A minibinder against a Rotaria hexosyltransferase

The starting design is a helical minibinder of 70 residues that rests its second and third helices against a hexosyltransferase from Rotaria. The target sequence may represent just one domain of that enzyme.

Target: MKLKIILLFIYIDISISQNNNTLTTTTTIPIKNPYEPKDHIVNPHDFSYILNPGYSVCNTNNSSSIYILVYVHSGPTNYRRRIVIRETWSTRTLFSDLRLIFMIGKTSDENIMKSIQYENEIYQDIVQEDFIDAYKNLTYKGIMALKWISIYCSKTKYVLKVDDDIVVNTFTLINHLKFLEA

Starting binder: MSRRKRIEEALRKLKEIAEEISKETDDEIDKAIFEWIIRMIEYYLSTGFSEEEGEKMVKYALSQINKYLS

Here is the predicted structure of the unmutated complex.
Amino acid sequence: MKLKIILLFIYIDISISQNNNTLTTTTTIPIKNPYEPKDHIVNPHDFSYILNPGYSVCNTNNSSSIYILVYVHSGPTNYRRRIVIRETWSTRTLFSDLRLIFMIGKTSDENIMKSIQYENEIYQDIVQEDFIDAYKNLTYKGIMALKWISIYCSKTKYVLKVDDDIVVNTFTLINHLKFLEA
Amino acid sequence: MSRRKRIEEALRKLKEIAEEISKETDDEIDKAIFEWIIRMIEYYLSTGFSEEEGEKMVKYALSQINKYLS
Repeated sequence: MKLKIILLFIYIDISISQNNNTLTTTTTIPIKNPYEPKDHIVNPHDFSYILNPGYSVCNTNNSSSIYILVYVHSGPTNYRRRIVIRETWSTRTLFSDLRLIFMIGKTSDENIMKSIQYENEIYQDIVQEDFIDAYKNLTYKGIMALKWISIYCSKTKYVLKVDDDIVVNTFTLINHLKFLEA
Repeated sequence: MSRRKRIEEALRKLKEIAEEISKETDDEIDKAIFEWIIRMIEYYLSTGFSEEEGEKMVKYALSQINKYLS
């Protein structure tokens, strides 16, 4: 099986507005005050989390740093894909400065919802929002992902955003990013 | 024999074991895990690795093999 480098969305600075097309790839994200001065009309699409592991995902109790946060969009029924990802290319056994979350949408199947809740009790790596995962909401979900990262994992140096059917050569990725920093 | 050479020898043996597991298992999760391990070991051996990186890969591969056998 050939390893491939996936097109990455690296979210370094979440203060970039939708009208600003400038992207940065090397800057740590500054922590924003949640009460921004000069806040205007707030986004009317406020949402709540059904599941949110919160600060536990990126907790660095001892001077450890977080190099990369892996952010995976995963379908509600894709438990087996999530297990493979946790056990292989996102394992902290190999990549101790890596953190992992899955973004999982709401489903009307209550048995699947209970299974996801149980999975999160075990792994503490699932962020679930209370709206149905729909393709037309991709921009909105991207903004909410950036907001989650800015609150709960603002000290990560890089963000990797991928779908749950992608296999990553994490060793190559990290070495390449470190090479670009030199 | 140097520490690097011992790590390389361990990785080659672990790759052989992972190849046997990948051929024998009917479990799609196990097959995916051990195929990923095979490719990573091949990549480490072909491109180079620090002794720390190599040691972590040896420990990780052993842990996955032990989990499969248990």

All structures and binding effects described here are computed, and none has been measured.

Along the binder's second helix, I29, A32 and I33 cover a target stretch running from R80 to T88. Binder W36 lies against target T88, W89, L94 and F95 and hydrogen bonds to the backbone of target V168, while binder M40, Y43 and Y44 reach target N169, F171 and T172. From the third helix, Y60, Q64 and K67 converge on target E87.

The first variant makes four substitutions: A32G, R39F, Y44M and K67R. Beforehand, A32 touches target V84, Y44 touches target F171, K67 forms a salt bridge with target E87, and R39 has no lasting contact. In silico, the combination should raise affinity, and it becomes the best design so far. Yet G32 and F39 only graze the target, and M44 and R67 hold no contact. Binder E53 gains a hydrogen bond to target N175, but with more lost than gained, the contacts do not explain the result.

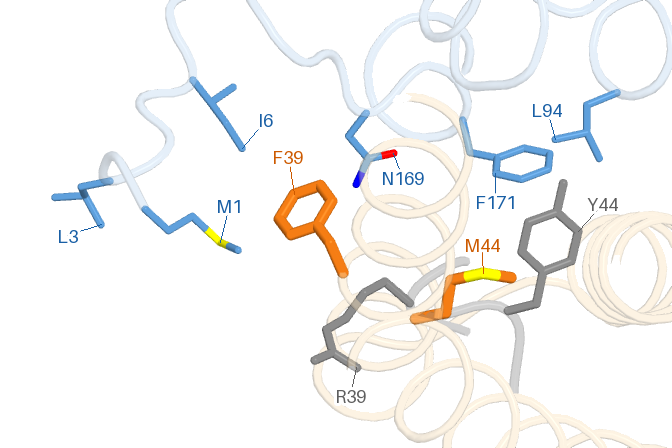
R39F and Y44M near target N169 and F171, with old side chains in gray, new ones in orange and target residues in blue. Each close-up shows one of several predicted models, with close polar atoms joined by dashes; the description keeps to bonds found in a majority of the models.

The next variant carries W36F and Q64Y. W36 sits against target T88, W89 and L94 and bonds to the V168 backbone, and Q64 hydrogen bonds to target E87. This pair is predicted to reduce affinity sharply. The binder settles differently, with Y64 still bonded to E87 and F36 keeping the nonpolar contacts. Phenylalanine lacks the indole NH, so the bond to V168 disappears. That may contribute, although the tyrosine could also be responsible.

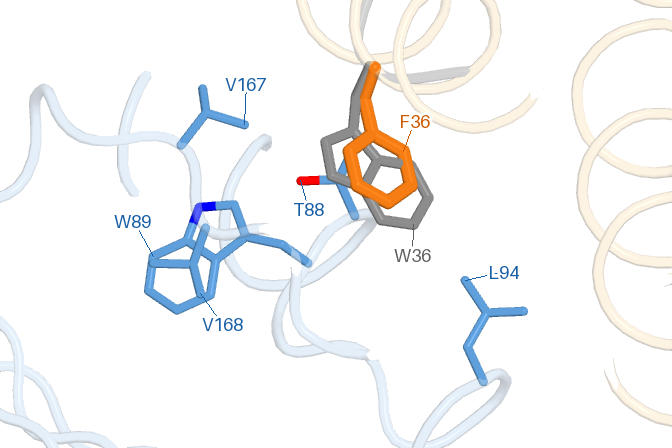
W36F near target T88, W89, L94 and V168, with the old binder laid onto the new pose.

E35F and Y60D replace a glutamate that touches target M1 and a tyrosine that meets target L94 and hydrogen bonds to the backbone of E87. With these substitutions, the modelled binder grips far worse. F35 finds no partner, and D60 keeps only L94. Aspartate is probably too short to make the backbone bond, and it brings negative charge toward an acidic target residue.

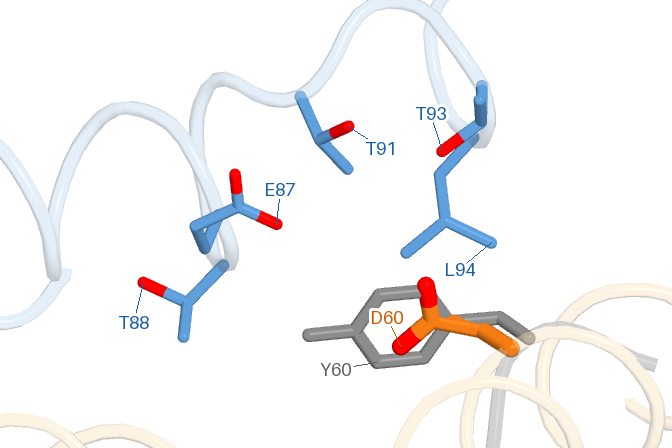
Y60D beside target E87, T91 and L94.

Now consider I29A, W36L, M40F and Y60R. I29 covers target R80, I83 and V84, M40 meets target N169 and F171, and W36 and Y60 make their backbone hydrogen bonds. My read of the prediction is probably a large loss in affinity. No reliable placement of the binder emerges, so there are no new contacts to interpret. Disturbing so much of the binding face at once may simply be too much.

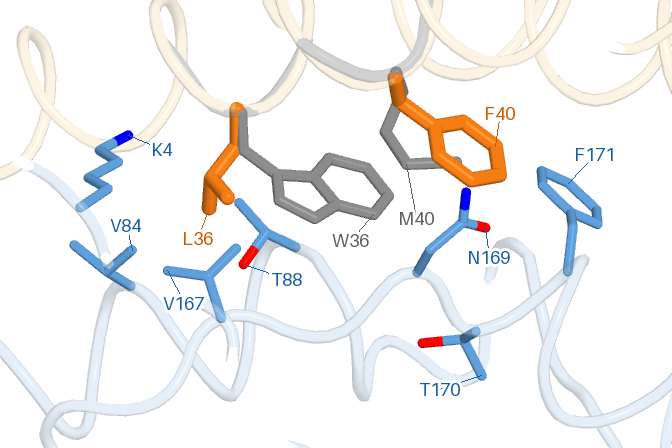
W36L and M40F near target T88, V167, N169 and F171, with the variant laid onto the earlier design's pose.

Another variant pairs I33D with Y60H. Both original side chains adjoin target E87, with I33 also touching target T88 and Y60 touching target L94. In silico, the pair should lower affinity greatly. Again the binder's position is uncertain. Plausibly, a carboxylate is unwelcome next to E87 and histidine cannot match the reach of tyrosine.

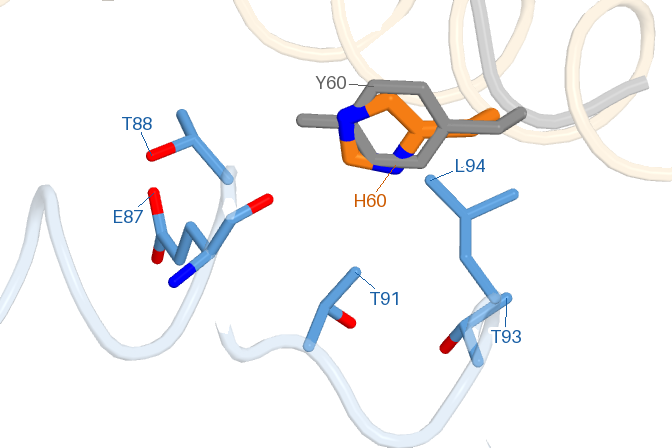
Y60H among target E87, T91 and L94.

E28V, W36Q, E53N and Y60I come next. E28 touches target R80, E53 touches target F171 and bonds to N175, and W36 and Y60 lie on either side of target L94. The computed effect is strongly affinity-reducing. The binder repositions, and Q36 moves to target V84, T88 and V167, away from W89 and L94. V28, N53 and I60 still touch the target, but the hydrogen bonds from positions 36, 53 and 60 are gone. Losing the two aromatic side chains is a likely cause.

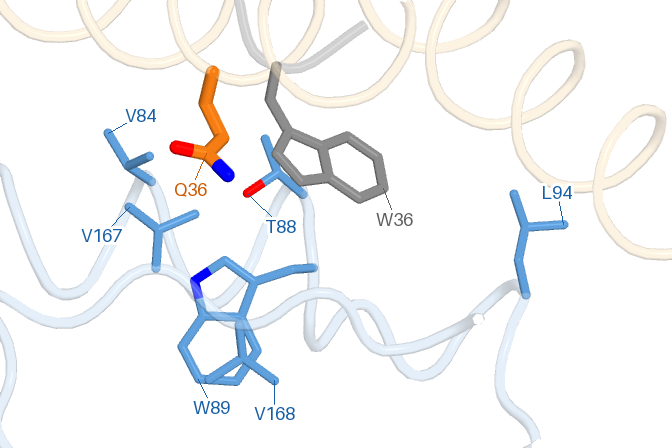
W36Q amid target V84, T88, W89, L94 and V167.

The following variant combines I29E, E35M, E53L and Q64H. On the target, I29 touches R80, I83 and V84, E35 touches M1, E53 touches F171 and bonds to N175, and Q64 bonds to E87. The binder is expected to grip much worse. It sits differently, M35 is out of contact, and L53 and H64 keep their neighbors without the hydrogen bonds. E29 puts a charge against nonpolar I83 and V84, which may be costly because a carboxylate prefers water.

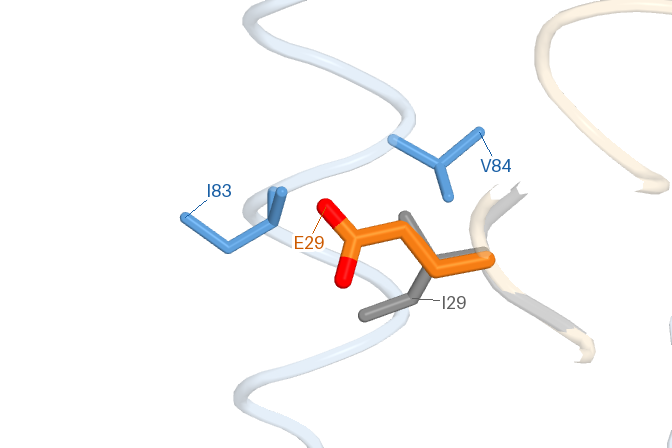
I29E against target I83 and V84, with the old binder laid onto the new pose.

L62E and Q64K both fall on the third helix, where L62 makes no regular contact and Q64 hydrogen bonds to target E87. I read the prediction as a probable gain in affinity, and this becomes the best design so far. K64 forms a salt bridge with E87, and binder R67 now does too, while E62 stays off the target. Positive charge around the glutamate is the likeliest explanation, though an indirect effect of L62E cannot be excluded.

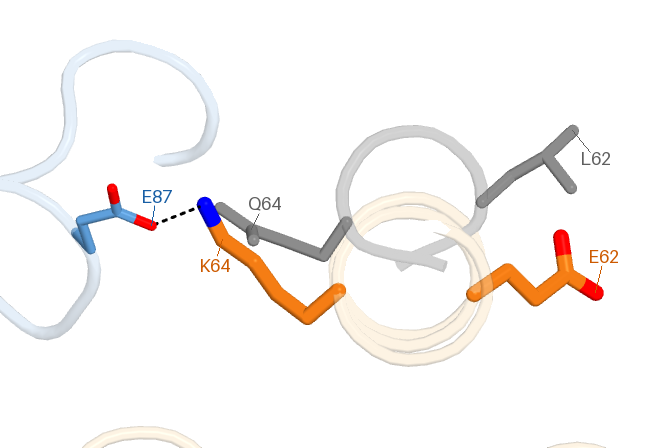
Q64K and L62E, shown with target E87.

On this new background come W36F, Y43S, E62K and K64R. W36 touches target T88, W89, L94 and F95 and bonds to V168, Y43 brushes target N169 and T172, E62 is free, and K64 pairs with target E87. In silico, the set should leave affinity about unchanged, and it is not kept. R64 preserves the salt bridge. F36 loses F95 and the backbone bond, but S43 hydrogen bonds to N169 and binder M44 reaches target F171, so gains may offset losses.

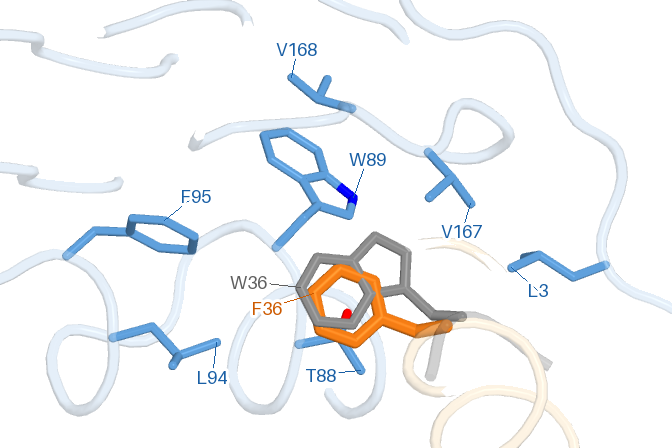
W36F beside target W89, L94, F95 and V168.

E28K, I29V, I33L and Y60F are tried together. Here E28 forms a salt bridge with target R80, I29 covers target R80, I83 and V84, I33 touches target E87 and T88, and Y60 bonds to the E87 backbone. The variant is predicted to be heavily affinity-reducing. V29 keeps its contacts, but K28 loses the salt bridge and L33 and F60 both let go of E87. Reversing a charge beside R80 and removing the tyrosine hydroxyl are both plausible causes.

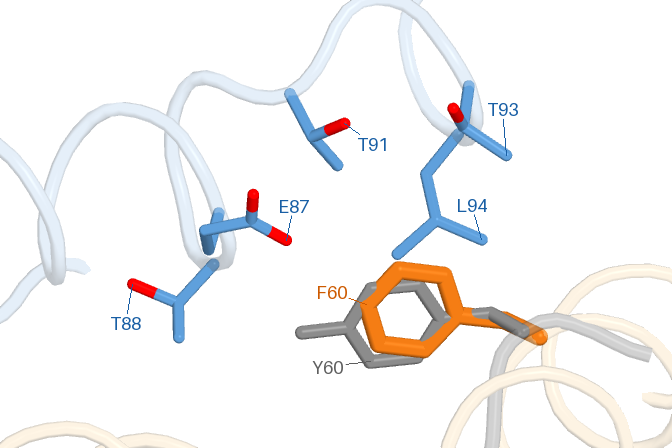
Y60F next to target E87, T91 and L94.

In the next variant, I29V, I33V, F39L and Y60R alter the two isoleucines over the target's R80 to T88 stretch, the phenylalanine on target N169, and the tyrosine against target E87, T91 and L94. The modelled binder grips worse. R60 looks well connected, keeping the backbone bond and adding a salt bridge to E87 and a hydrogen bond to T91. However, V33 loses E87, L39 loses N169, binder W36 loses F95 and its V168 bond, and binder R67 loses its salt bridge. Good local contacts may not repay disruption elsewhere.

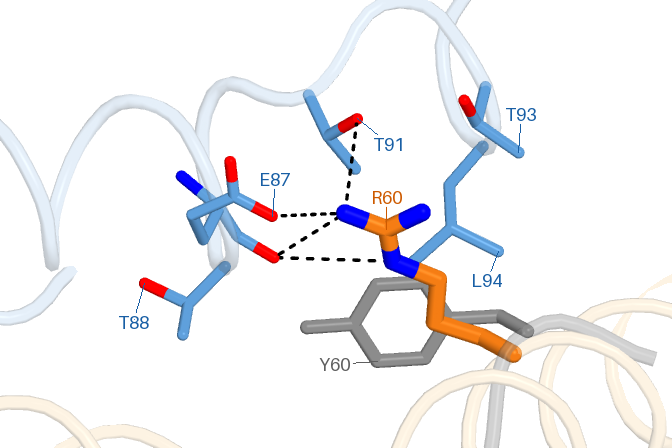
Y60R with target E87, T91 and L94.

Take I29V, I33D, F39Y and E42D. I29 touches target R80, I83 and V84, I33 touches target E87 and T88, F39 touches target N169, and E42 has no stable partner. My reading of the computation is probably a loss in affinity. V29 and Y39 retain their contacts, Y39 adds target I5, and D42 remains free. D33 sits close to the like charge of E87, making repulsion the leading suspect, and binder W36 also slips off target F95.

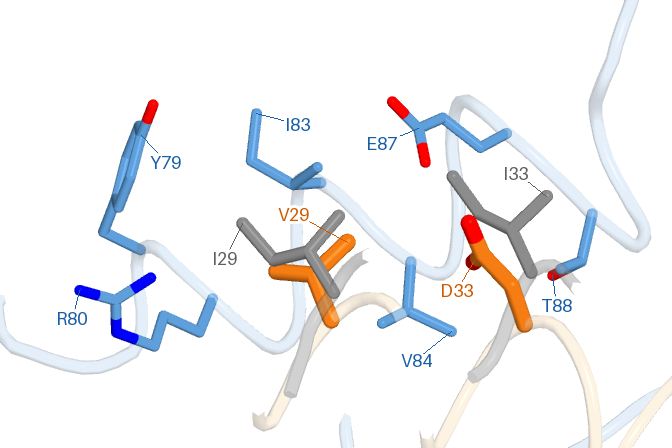
I29V and I33D along target R80, I83, V84, E87 and T88.

W36L, M40Q, M57F and Y60L change the two aromatics that bond to the target backbone, along with M40, which meets target N169 and F171, and M57, which skims target L94 and F171. In silico, affinity should fall steeply. F57 makes fuller contact with L94 and F171, but Q40 loosens, L36 touches only target T88 and V167, and L60 loses target E87. Leucine offers neither a broad ring nor a side-chain hydrogen bond, which likely matters at both positions.

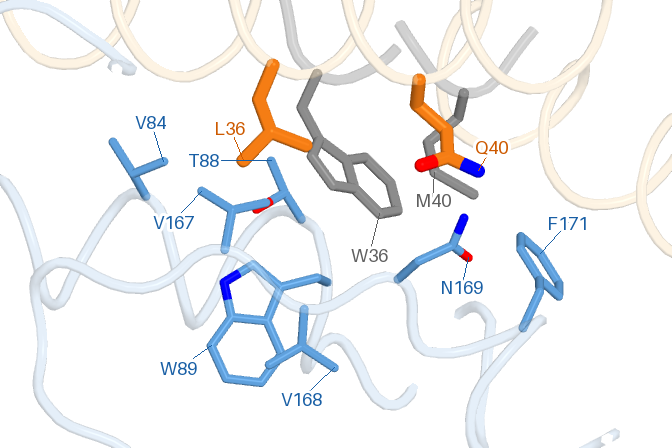
W36L and M40Q near target T88, W89, V167, N169 and F171.

F39V, M40S, Y43S and E53T shrink the binder side chains that face target N169, F171, T172 and N175. The predicted change is affinity-neutral, and the best design so far stays. V39 and S40 largely withdraw, and T53 keeps F171 but loses the bond to N175. Meanwhile S43 hydrogen bonds to N169, and binder M44 and M57 close in on F171. This edge of the site seems able to accept different arrangements.

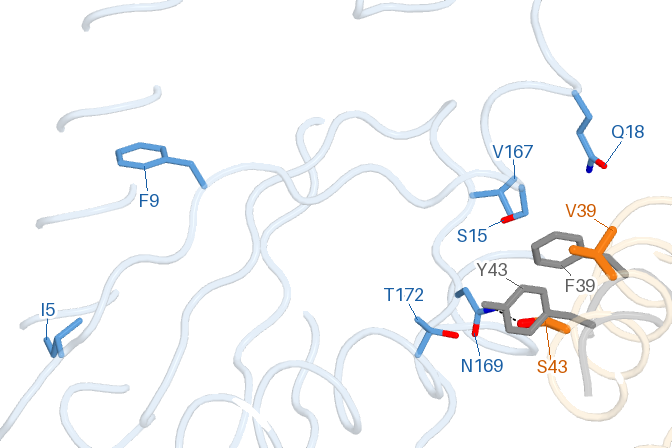
Y43S and F39V near target S15, N169 and T172.

K13A and W36F change a first-helix lysine that does not engage the target and the tryptophan lying against target T88, W89, L94, F95 and V168. With this pair, the binder is expected to grip worse. A13 remains out of contact, and F36 again loses F95 and the V168 bond, although binder Y43 gains a hydrogen bond to target T172. W36F is the likelier cause, bearing in mind that one variant containing it holds level with different companions.

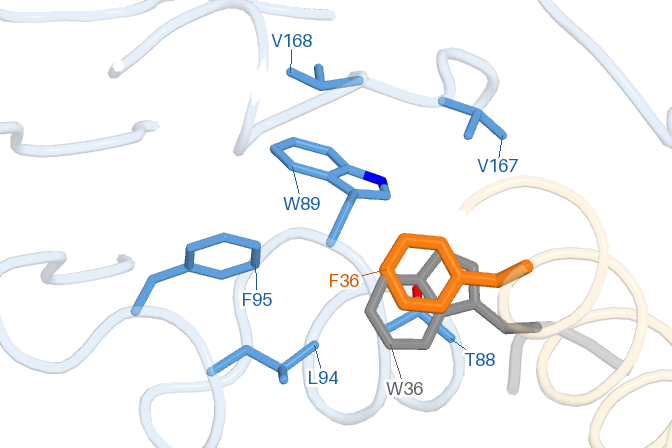
W36F against target T88, W89, L94, F95 and V168.

The best design overall carries A32G, R39F, Y44M and K67R plus L62E and Q64K. Its interface is modelled with confidence, and it is predicted to bind far better than the start.

Final binder: MSRRKRIEEALRKLKEIAEEISKETDDEIDKGIFEWIIFMIEYMLSTGFSEEEGEKMVKYAESKINRYLS

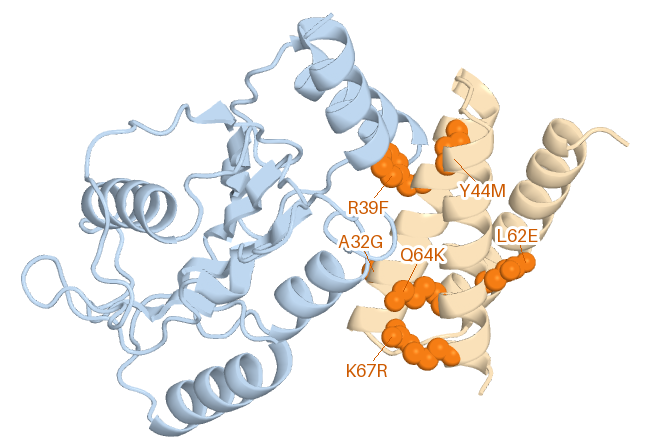
The whole final complex, with the target in pale blue, the binder in pale orange and side chains that differ from the start as orange spheres.

For this target, the predictions favor two aromatic anchors that also donate hydrogen bonds: tryptophan at binder position 36, against target W89, L94 and F95 and bonded to the V168 backbone, and tyrosine at 60, bonded to the E87 backbone. Every variant replacing Y60 fares worse, though always alongside other substitutions. The predictions also favor isoleucines at 29 and 33 over target I83, V84 and T88, glutamate at 28 facing target R80, and positive side chains at 64 and 67 around target E87. Binder positions 39, 40, 43 and 53, near target N169 and F171, appear more forgiving. The things to avoid are acidic side chains at 29, 33 or 60, a positive charge facing R80, and smaller replacements for either anchor.